Biochemist: The target is a protein tyrosine phosphatase: MESLHPIRILTVCTGNICRSPVAERLLQAGLDQVLPGAFEVRSAGTRAMVGSPIQPLSADIIRTYGGTPEDFSARQLTSKILRESDLVLTMASHHRGEVLQLDASLLKRTFTIREFARMVTALEERGDAPPSGSDYTQLWRELPARASSVRHLVLAAKSSDNDVADPYKQGAEAYLRMEDELAPAILRILRYARLSMQPS

The starting minibinder is: MLEDEIERALARLPDSSDEEARRFAREFLFALREYPDERFSEEALRVLRRKLRRFRRLVARHSPDDPELDDVFDRVIAYFWAVAIS

The predicted pose of the binder on its target:
């Protein structure tokens, strides 16, 4: 049996209770539908509310898509967590900056989730398919470099279009806005995974 | 069709069960029928996500201990994922 090592994706926000847990649980659920056991999605916070469960309104969003918000405990982002990650998806540009301040070697593997979603959509639309017969490990190991190669084609018109707004302590409308910014990005990443890893 | 499975599950619910949730599940199925097979646009996905969100809240509010309604919701979720990432 060759690789037993899943592709490790880390989602990052500030508190690790509103935004990155939604990305964690929805990406994990969707990727398990594409190829069970192939991915491990976890999250951390740059200034985490360590030990806290997912905020109730974020848990509601997770359940809306059939995800499981239970068995979660917020954790502090560390250099060790970053080094164990194959891909880092941050909820906002300033989180990306904080990741790189903690470990600059992650530069080529760290993206805001909304920009990454535009990048993989561009790869899909250009027909830049991976070679036939590629396994998921090779595909996802090479994906950050391929995504970076199309960054210039998908630059945001406004810098805020790279960010998922922080809904913390701002009421139900803010969480709906967060969902509208975050869920489409997650779905585009999952679509890319589905199409690029389909057996021929 | 999973769509047919959702209709069969709805038919099993008692007439006095959550009428609002049942009506909304049918509304979701109607919305699905209006999208072309060739492509699923961002606008269509936005519409489906909003309907799914409302349906989940109705299920949670009206029938927290109703496993038949939960089963209908689970089938709707499975169909949403099949459409959204196909």
């Amino acid at each position: 049996m060759e690789s037993l090592h899943p592709i490790r994706i880390l989602t990052v926000c500030t508190g690790n209770i509103c935004r990155s847990p939604v990305a964690e649980r929805l990406l994990q659920a969707g990727l398990d539908q594409v190829l069970p056991g192939a991915f491990e999605v976890r999250s951390a916070g740059t200034r985490a509310m360590v030990g806290s469960p997912i905020q109730p309104l974020s848990a509601d969003i997770i359940r809306t898509y059939g995800g499981t918000p239970e068995d979660f405990s917020a954790r502090q982002l560390t250099s060790k967590i970053l080094r164990e990650s194959d891909l880092v998806l941050t909820m906002a540009s300033h989180h990306r900056g904080e990741v790189l301040q903690l470990d600059a070697s992650l530069l080529k593997r760290t993206f805001t989730i909304r920009e990454f979603a535009r990048m993989v959509t561009a790869l899909e639309e250009r027909g830049d398919a991976p070679p036939s017969g590629s396994d998921y490990t090779q595909l996802w190991r090479e994906l950050p470099a391929r995504a970076s190669s199309v960054r210039h084609l998908v630059l945001a018109a406004k810098s805020s279009d790279n960010d998922v707004a922080d809904p913390y302590k701002q009421g139900a409308e803010a969480y709906l806005r967060m969902e509208d910014e975050l869920a489409p990005a997650i779905l585009r990443i999952l679509r890319y995974a589905r199409l690029s890893m389909q057996p021929s | 069709m999973l769509e047919d499975e959702i209709e069969r599950a709805l038919a099993r619910l008692p007439d006095s069960s959550d009428e609002e949730a049942r009506r909304f599940a049918r509304e979701f199925l109607f919305a699905l029928r209006e999208y072309p097979d060739e492509r699923f646009s961002e606008e269509a996905l936005r519409v489906l996500r909003r309907k799914l969100r409302r349906f989940r809240r109705l299920v949670a509010r009206h029938s927290p201990d109703d496993p038949e309604l939960d089963d209908v919701f689970d089938r709707v979720i499975a169909y949403f994922w099949a459409v959204a990432i196909s």

Structural biologist: All the structures and binding effects here are computed rather than measured, so they may be mistaken.

Biochemist: Binder residue L45, in helix 3, has no consistent contact with the target. Does L45F raise, lower or preserve predicted binding?

Structural biologist: It lowers it. The variant has no reliably modelled placement on the target, so the contacts offer no explanation. The starting design remains the parent sequence.

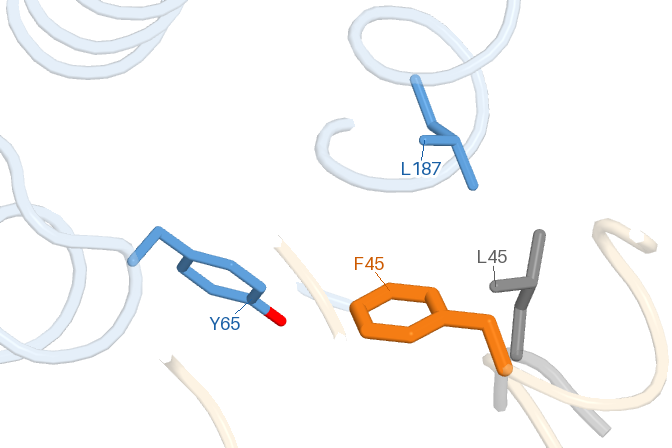
L45F near target Y65 and L187, with the old side chain gray, the new one orange and target residues blue. Dashes in these pictures mark polar contacts in a single prediction; some don't hold up in repeat predictions, and the text doesn't count them.

Biochemist: Suppose E42W/R49L/F80Y were present. E42 forms a salt bridge with target R188, R49 rests against target Y65 and P184, and F80 also meets Y65. Would this be a poorer binder?

Structural biologist: Yes, a poorer one by prediction, with an uncertain pose. Losing the salt bridge may contribute, but the three mutations can't be separated.

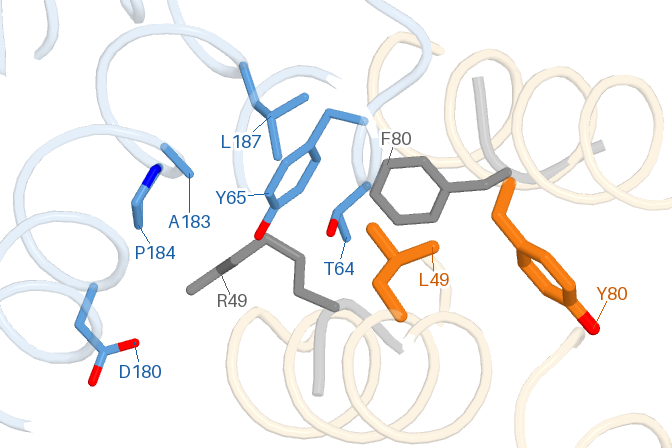
R49L and F80Y with target Y65, D180, P184 and their neighbours.

Biochemist: Would you expect E42I/R49N/R56H to destabilise the complex? It changes the same two charged residues, plus R56, which lies against target T64 and the like-charged R63.

Structural biologist: Yes, it is predicted to be greatly destabilised, and no convincing pose emerges. Stripping three charges from helix 3 may remove too much of its complementarity to the target.

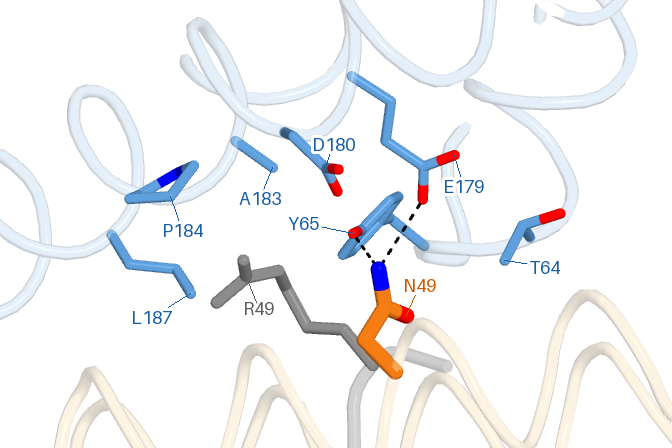
R49N with target Y65, D180, P184 and nearby residues.

Biochemist: Say whether L45F/I77S raises binding. L45 has no regular partner, while I77, in helix 4, leans on target Y65.

Structural biologist: It does in the prediction, and this becomes the parent sequence. F45 packs against target P184 and L187, while S77 meets T64 and hydrogen-bonds to the backbone of R63. Binder W81 and A84 gain contacts too, although R49 leaves P184 and L52 leaves Y65. Since L45F alone fared worse, the smaller serine may let the helices settle so that the ring fits. I77S is not tested alone.

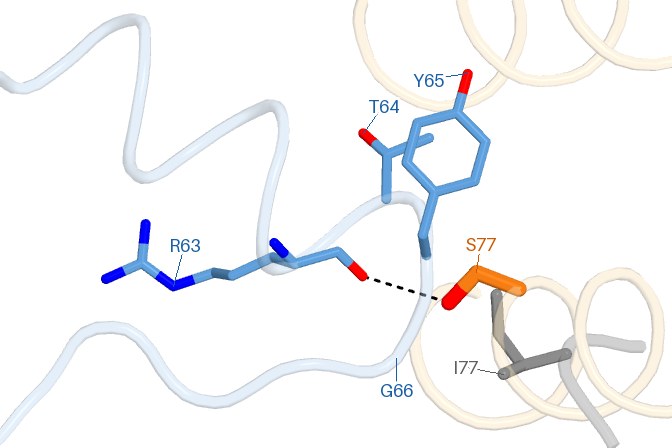
I77S beside target R63, T64, Y65 and G66.

Biochemist: Binder A78, in helix 4, only grazes target G66. My colleague thinks A78I binds more poorly than the parent sequence. Is that true?

Structural biologist: No, it is predicted to bind more strongly, and it is carried forward. I78 now sits against G66, where the absence of a side chain probably leaves room for a larger group. Binder F45 also reaches target Y65, while R56 and W81 gain hydrogen bonds to the backbones of target D60 and L26.

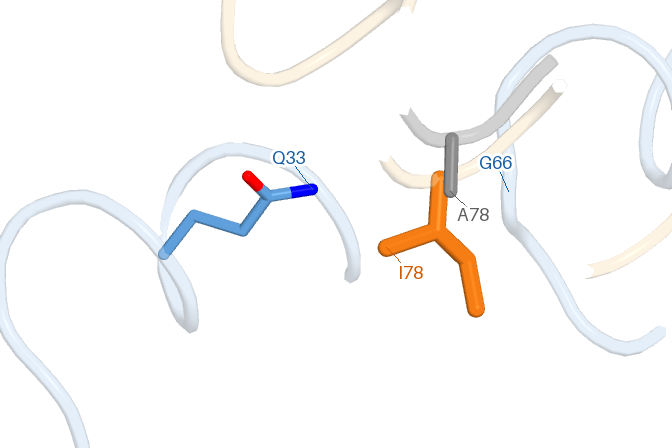
A78I next to target Q33 and G66.

Biochemist: What does R39H/E42W/F45L do to binding? Loop residue R39 pairs with target E124 and lies along R191 despite their like charges. E42 pairs with R188, and F45 covers target Y65, A183, P184 and L187.

Structural biologist: It lowers predicted binding sharply and leaves the pose unresolved. Two salt-bridging residues and a well-packed ring go at once, so no single loss can take the blame.

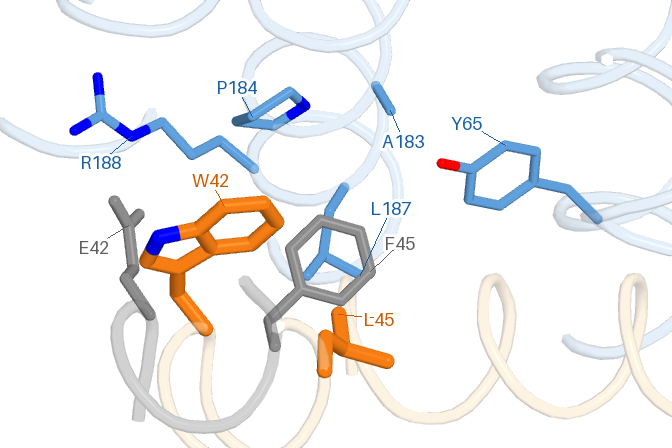
E42W and F45L, overlaid on the parent's pose, with target Y65, A183, P184, L187 and R188.

Biochemist: Suppose we had E42Q/R49K/R56Y. E42 pairs with target R188, R49 now bridges to D180 while touching Y65, and R56 hydrogen-bonds to T64 and the D60 backbone. Would binding be poorer?

Structural biologist: Yes, far poorer by prediction, with no dependable pose. Glutamine lacks the charge, lysine has less reach, and tyrosine can't reproduce arginine's hydrogen bonding. Any of these could matter.

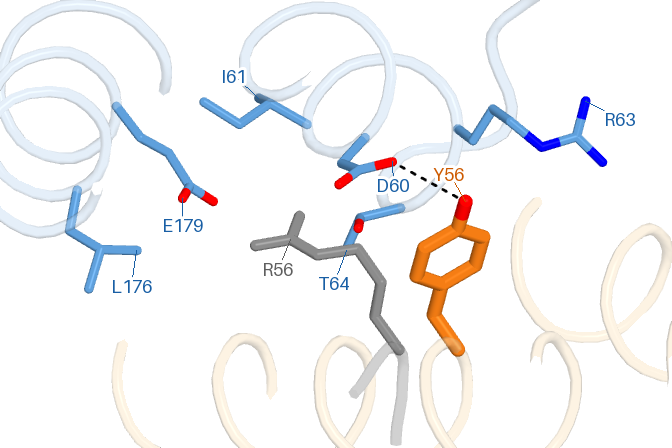
R56Y with target D60, R63, T64 and surrounding residues.

Biochemist: Would you expect I6V/D74N/S86R to destabilise the complex? I6 in helix 1 and D74 in helix 4 make no lasting target contact, and the terminal S86 just brushes target R194.

Structural biologist: No, the complex is likely stabilised, and this is the new parent sequence. V6 and N74 still have no steady partner, and R86 only skims target R191 and R194. The contacts don't explain the gain.

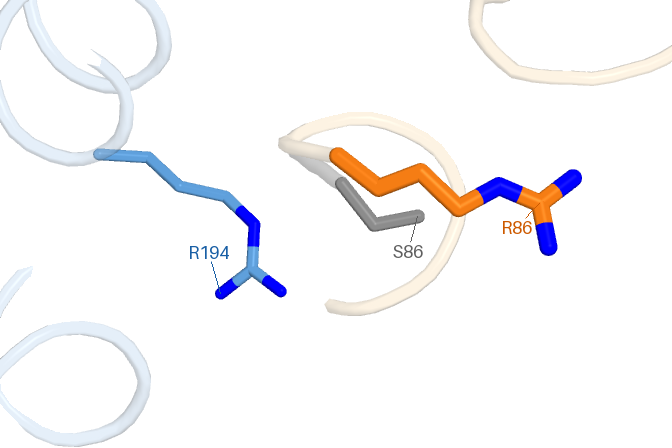
S86R near target R194.

Biochemist: Say whether R49L/V59Q raises binding. R49 engages target Y65 and D180, whereas V59, also in helix 3, has no regular contact.

Structural biologist: It doesn't; predicted binding falls. L49 still touches Y65 but can't form the salt bridge, and Q59 finds no partner. Binder S77 gains contacts, but F45 slips off target Y65 and P184. The missing charge is a plausible cause, though V59Q could contribute.

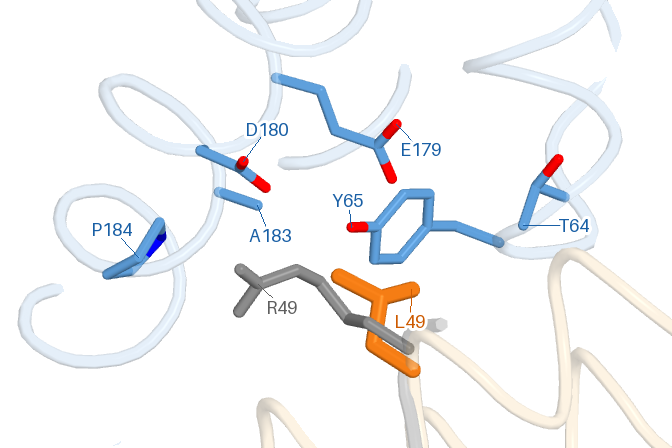
R49L with target Y65, D180 and neighbouring residues.

Biochemist: R86S restores serine where the binder's arginine skims target R191 and R194. Is my colleague right to expect weaker binding?

Structural biologist: No, predicted binding is comparable, and the parent sequence keeps R86. The backbones of binder S86 and I85 form hydrogen bonds to R194. The arginine seems dispensable, suggesting that the previous gain owes more to I6V, D74N or both.

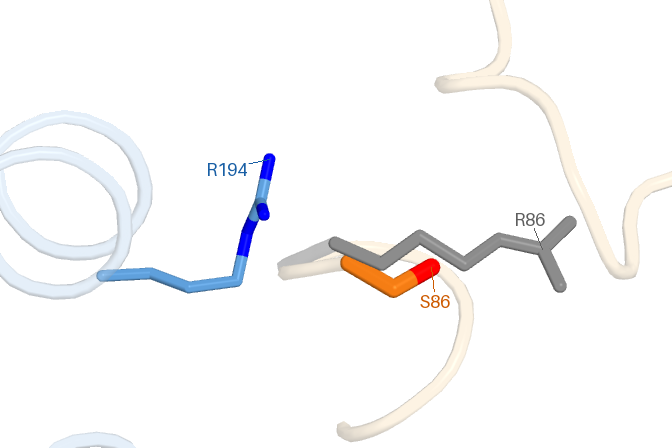
R86S beside target R194.

Biochemist: Does R53E/A84L raise, lower or preserve binding? R53, in helix 3, lies on target L176 and forms salt bridges with E179 and D180. A84, in helix 4, touches target L187, and its backbone hydrogen-bonds to R191.

Structural biologist: It lowers it greatly in the model. E53 hydrogen-bonds to target T64 instead, L84 keeps only the L187 contact, and binder R39 loses its bridge to E124. Repulsion between E53 and the two target acids is a likely factor, but the bulkier leucine may also shift the binder.

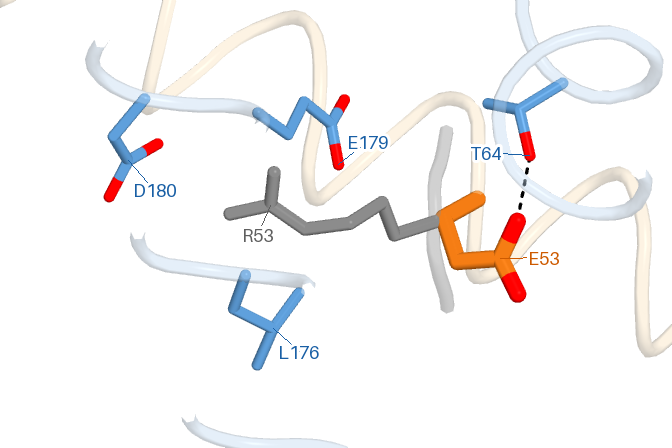
R53E with target T64, L176, E179 and D180.

Biochemist: Suppose R39E/F45L were present, replacing the partner of target E124 and the ring on the P184 and L187 patch. Would the binder be poorer?

Structural biologist: Yes, a much poorer one is predicted. E39 holds no consistent contact, and L45 hardly reaches L187. Glutamate probably can't settle beside E124, and leucine seems too small for the patch, but their shares are unknown.

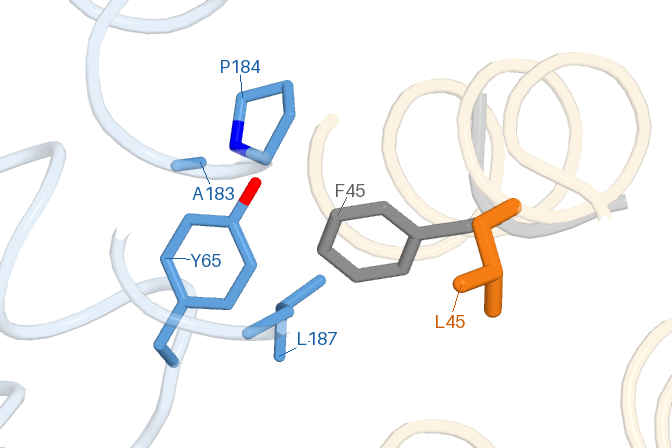
F45L with target Y65, A183, P184 and L187.

Biochemist: Binder A60, in helix 3, has no stable contact with the target. Would you expect A60V to destabilise the complex?

Structural biologist: Yes, it is likely destabilised. V60 makes only glancing contact with target D60, while binder R56 loses its hydrogen bond to that residue's backbone. Binder F45 also leaves target Y65, and F73 leaves R63. The branched side chain may nudge the helices out of position.

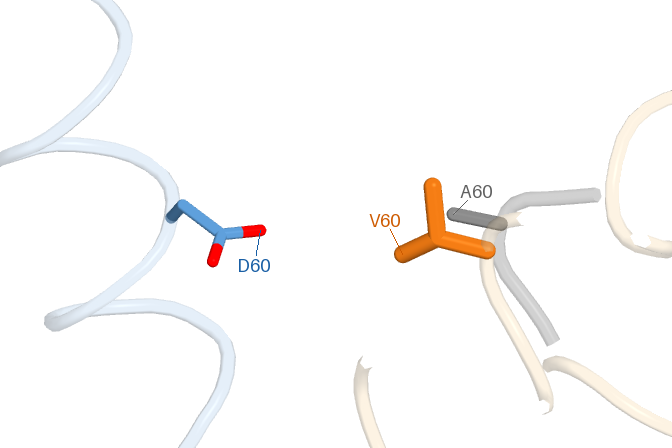
The binder's A60V near target D60.

Biochemist: P64 sits in a binder loop without a steady target partner. Say whether P64S raises binding.

Structural biologist: It doesn't; predicted binding is flat, and the parent sequence stays. Serine makes no steady contact either, so the interface probably doesn't depend on this proline.

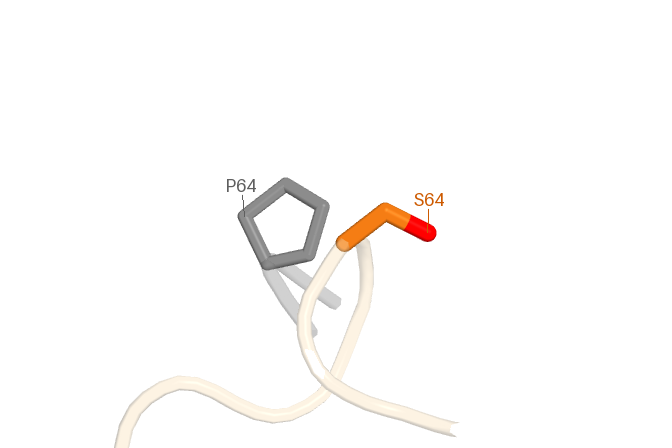
P64S, with no target residue close enough to be drawn.

Biochemist: My colleague thinks R39E/I85E binds more poorly. R39 pairs with target E124, and I85, in helix 4, nestles against target G30, L190 and R194. What is your opinion?

Structural biologist: The prediction sides with your colleague by a wide margin, and the binder has no trustworthy placement. Besides reversing the charge at 39, this puts a carboxylate on a largely nonpolar patch. Both could be costly.

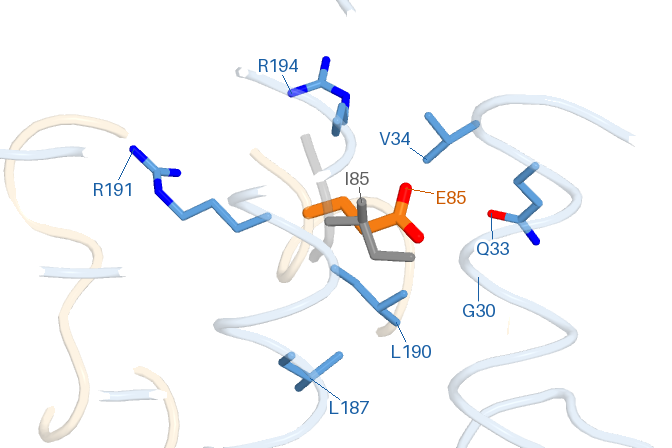
I85E with target G30, L190, R194 and their neighbours.

Biochemist: How does R39Y/W81M affect binding? R39 bridges to target E124. W81, in helix 4, hydrogen-bonds to the backbone of target L26 and fits among L26, A29, Y65, I186, L187 and L190.

Structural biologist: It lowers predicted binding greatly. Y39 has no lasting partner, and M81 reaches only target G30, Y65 and L190. Methionine can't supply the indole's hydrogen bond and probably underfills the pocket, though the lost salt bridge may count too.

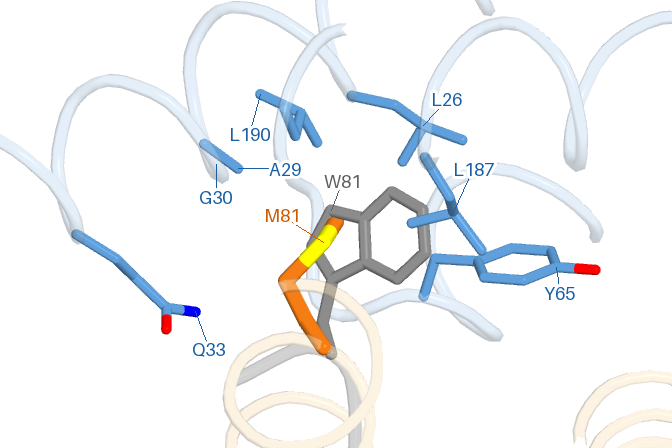
W81M with target L26, A29, Y65, L187, L190 and nearby residues.

Biochemist: Which design comes out best overall?

Structural biologist: The one carrying I6V/L45F/D74N/I77S/A78I/S86R. It has a confidently modelled interface and is predicted to bind far better than the start. Its sequence is: MLEDEVERALARLPDSSDEEARRFAREFLFALREYPDERFSEEAFRVLRRKLRRFRRLVARHSPDDPELDDVFNRVSIYFWAVAIR

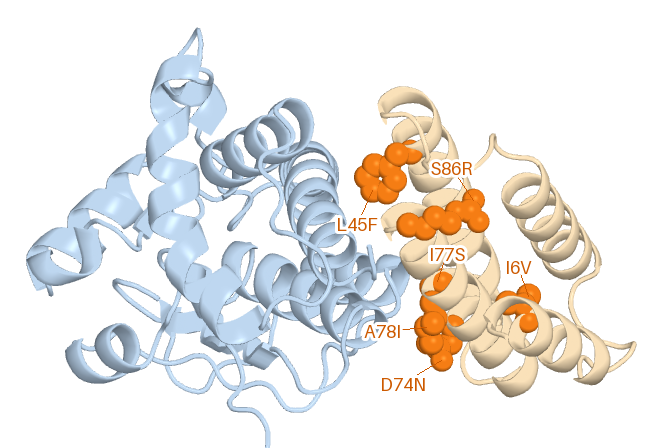
The final complex, with the target pale blue, the binder pale orange and side chains that differ from the start as orange spheres.

Biochemist: What does this target want from a binder?

Structural biologist: The predictions favor a nonpolar core presented by helices 3 and 4. Binder W81 fills the pocket between target L26, Y65 and L187, F45 covers P184 and L187, I85 lies on L190, and I78 covers G66. F45 is favored in company with the small, polar S77, and binder L52, F73 and F80 add packing around target T64 and Y65.

Around that core they favor matched charges: binder R39 with target E124, E42 with R188, R49 with D180, and R53 with E179 and D180, plus hydrogen bonds from R56 to D60 and T64. Most of these are changed only in combination, so their individual weights are uncertain.

The predictions argue against removing or reversing those charges, shrinking the rings at binder positions 45 and 81, putting an acid at 85, or replacing the small alanine at 60 with valine. Binder positions 64 and 86 appear tolerant, at least of serine.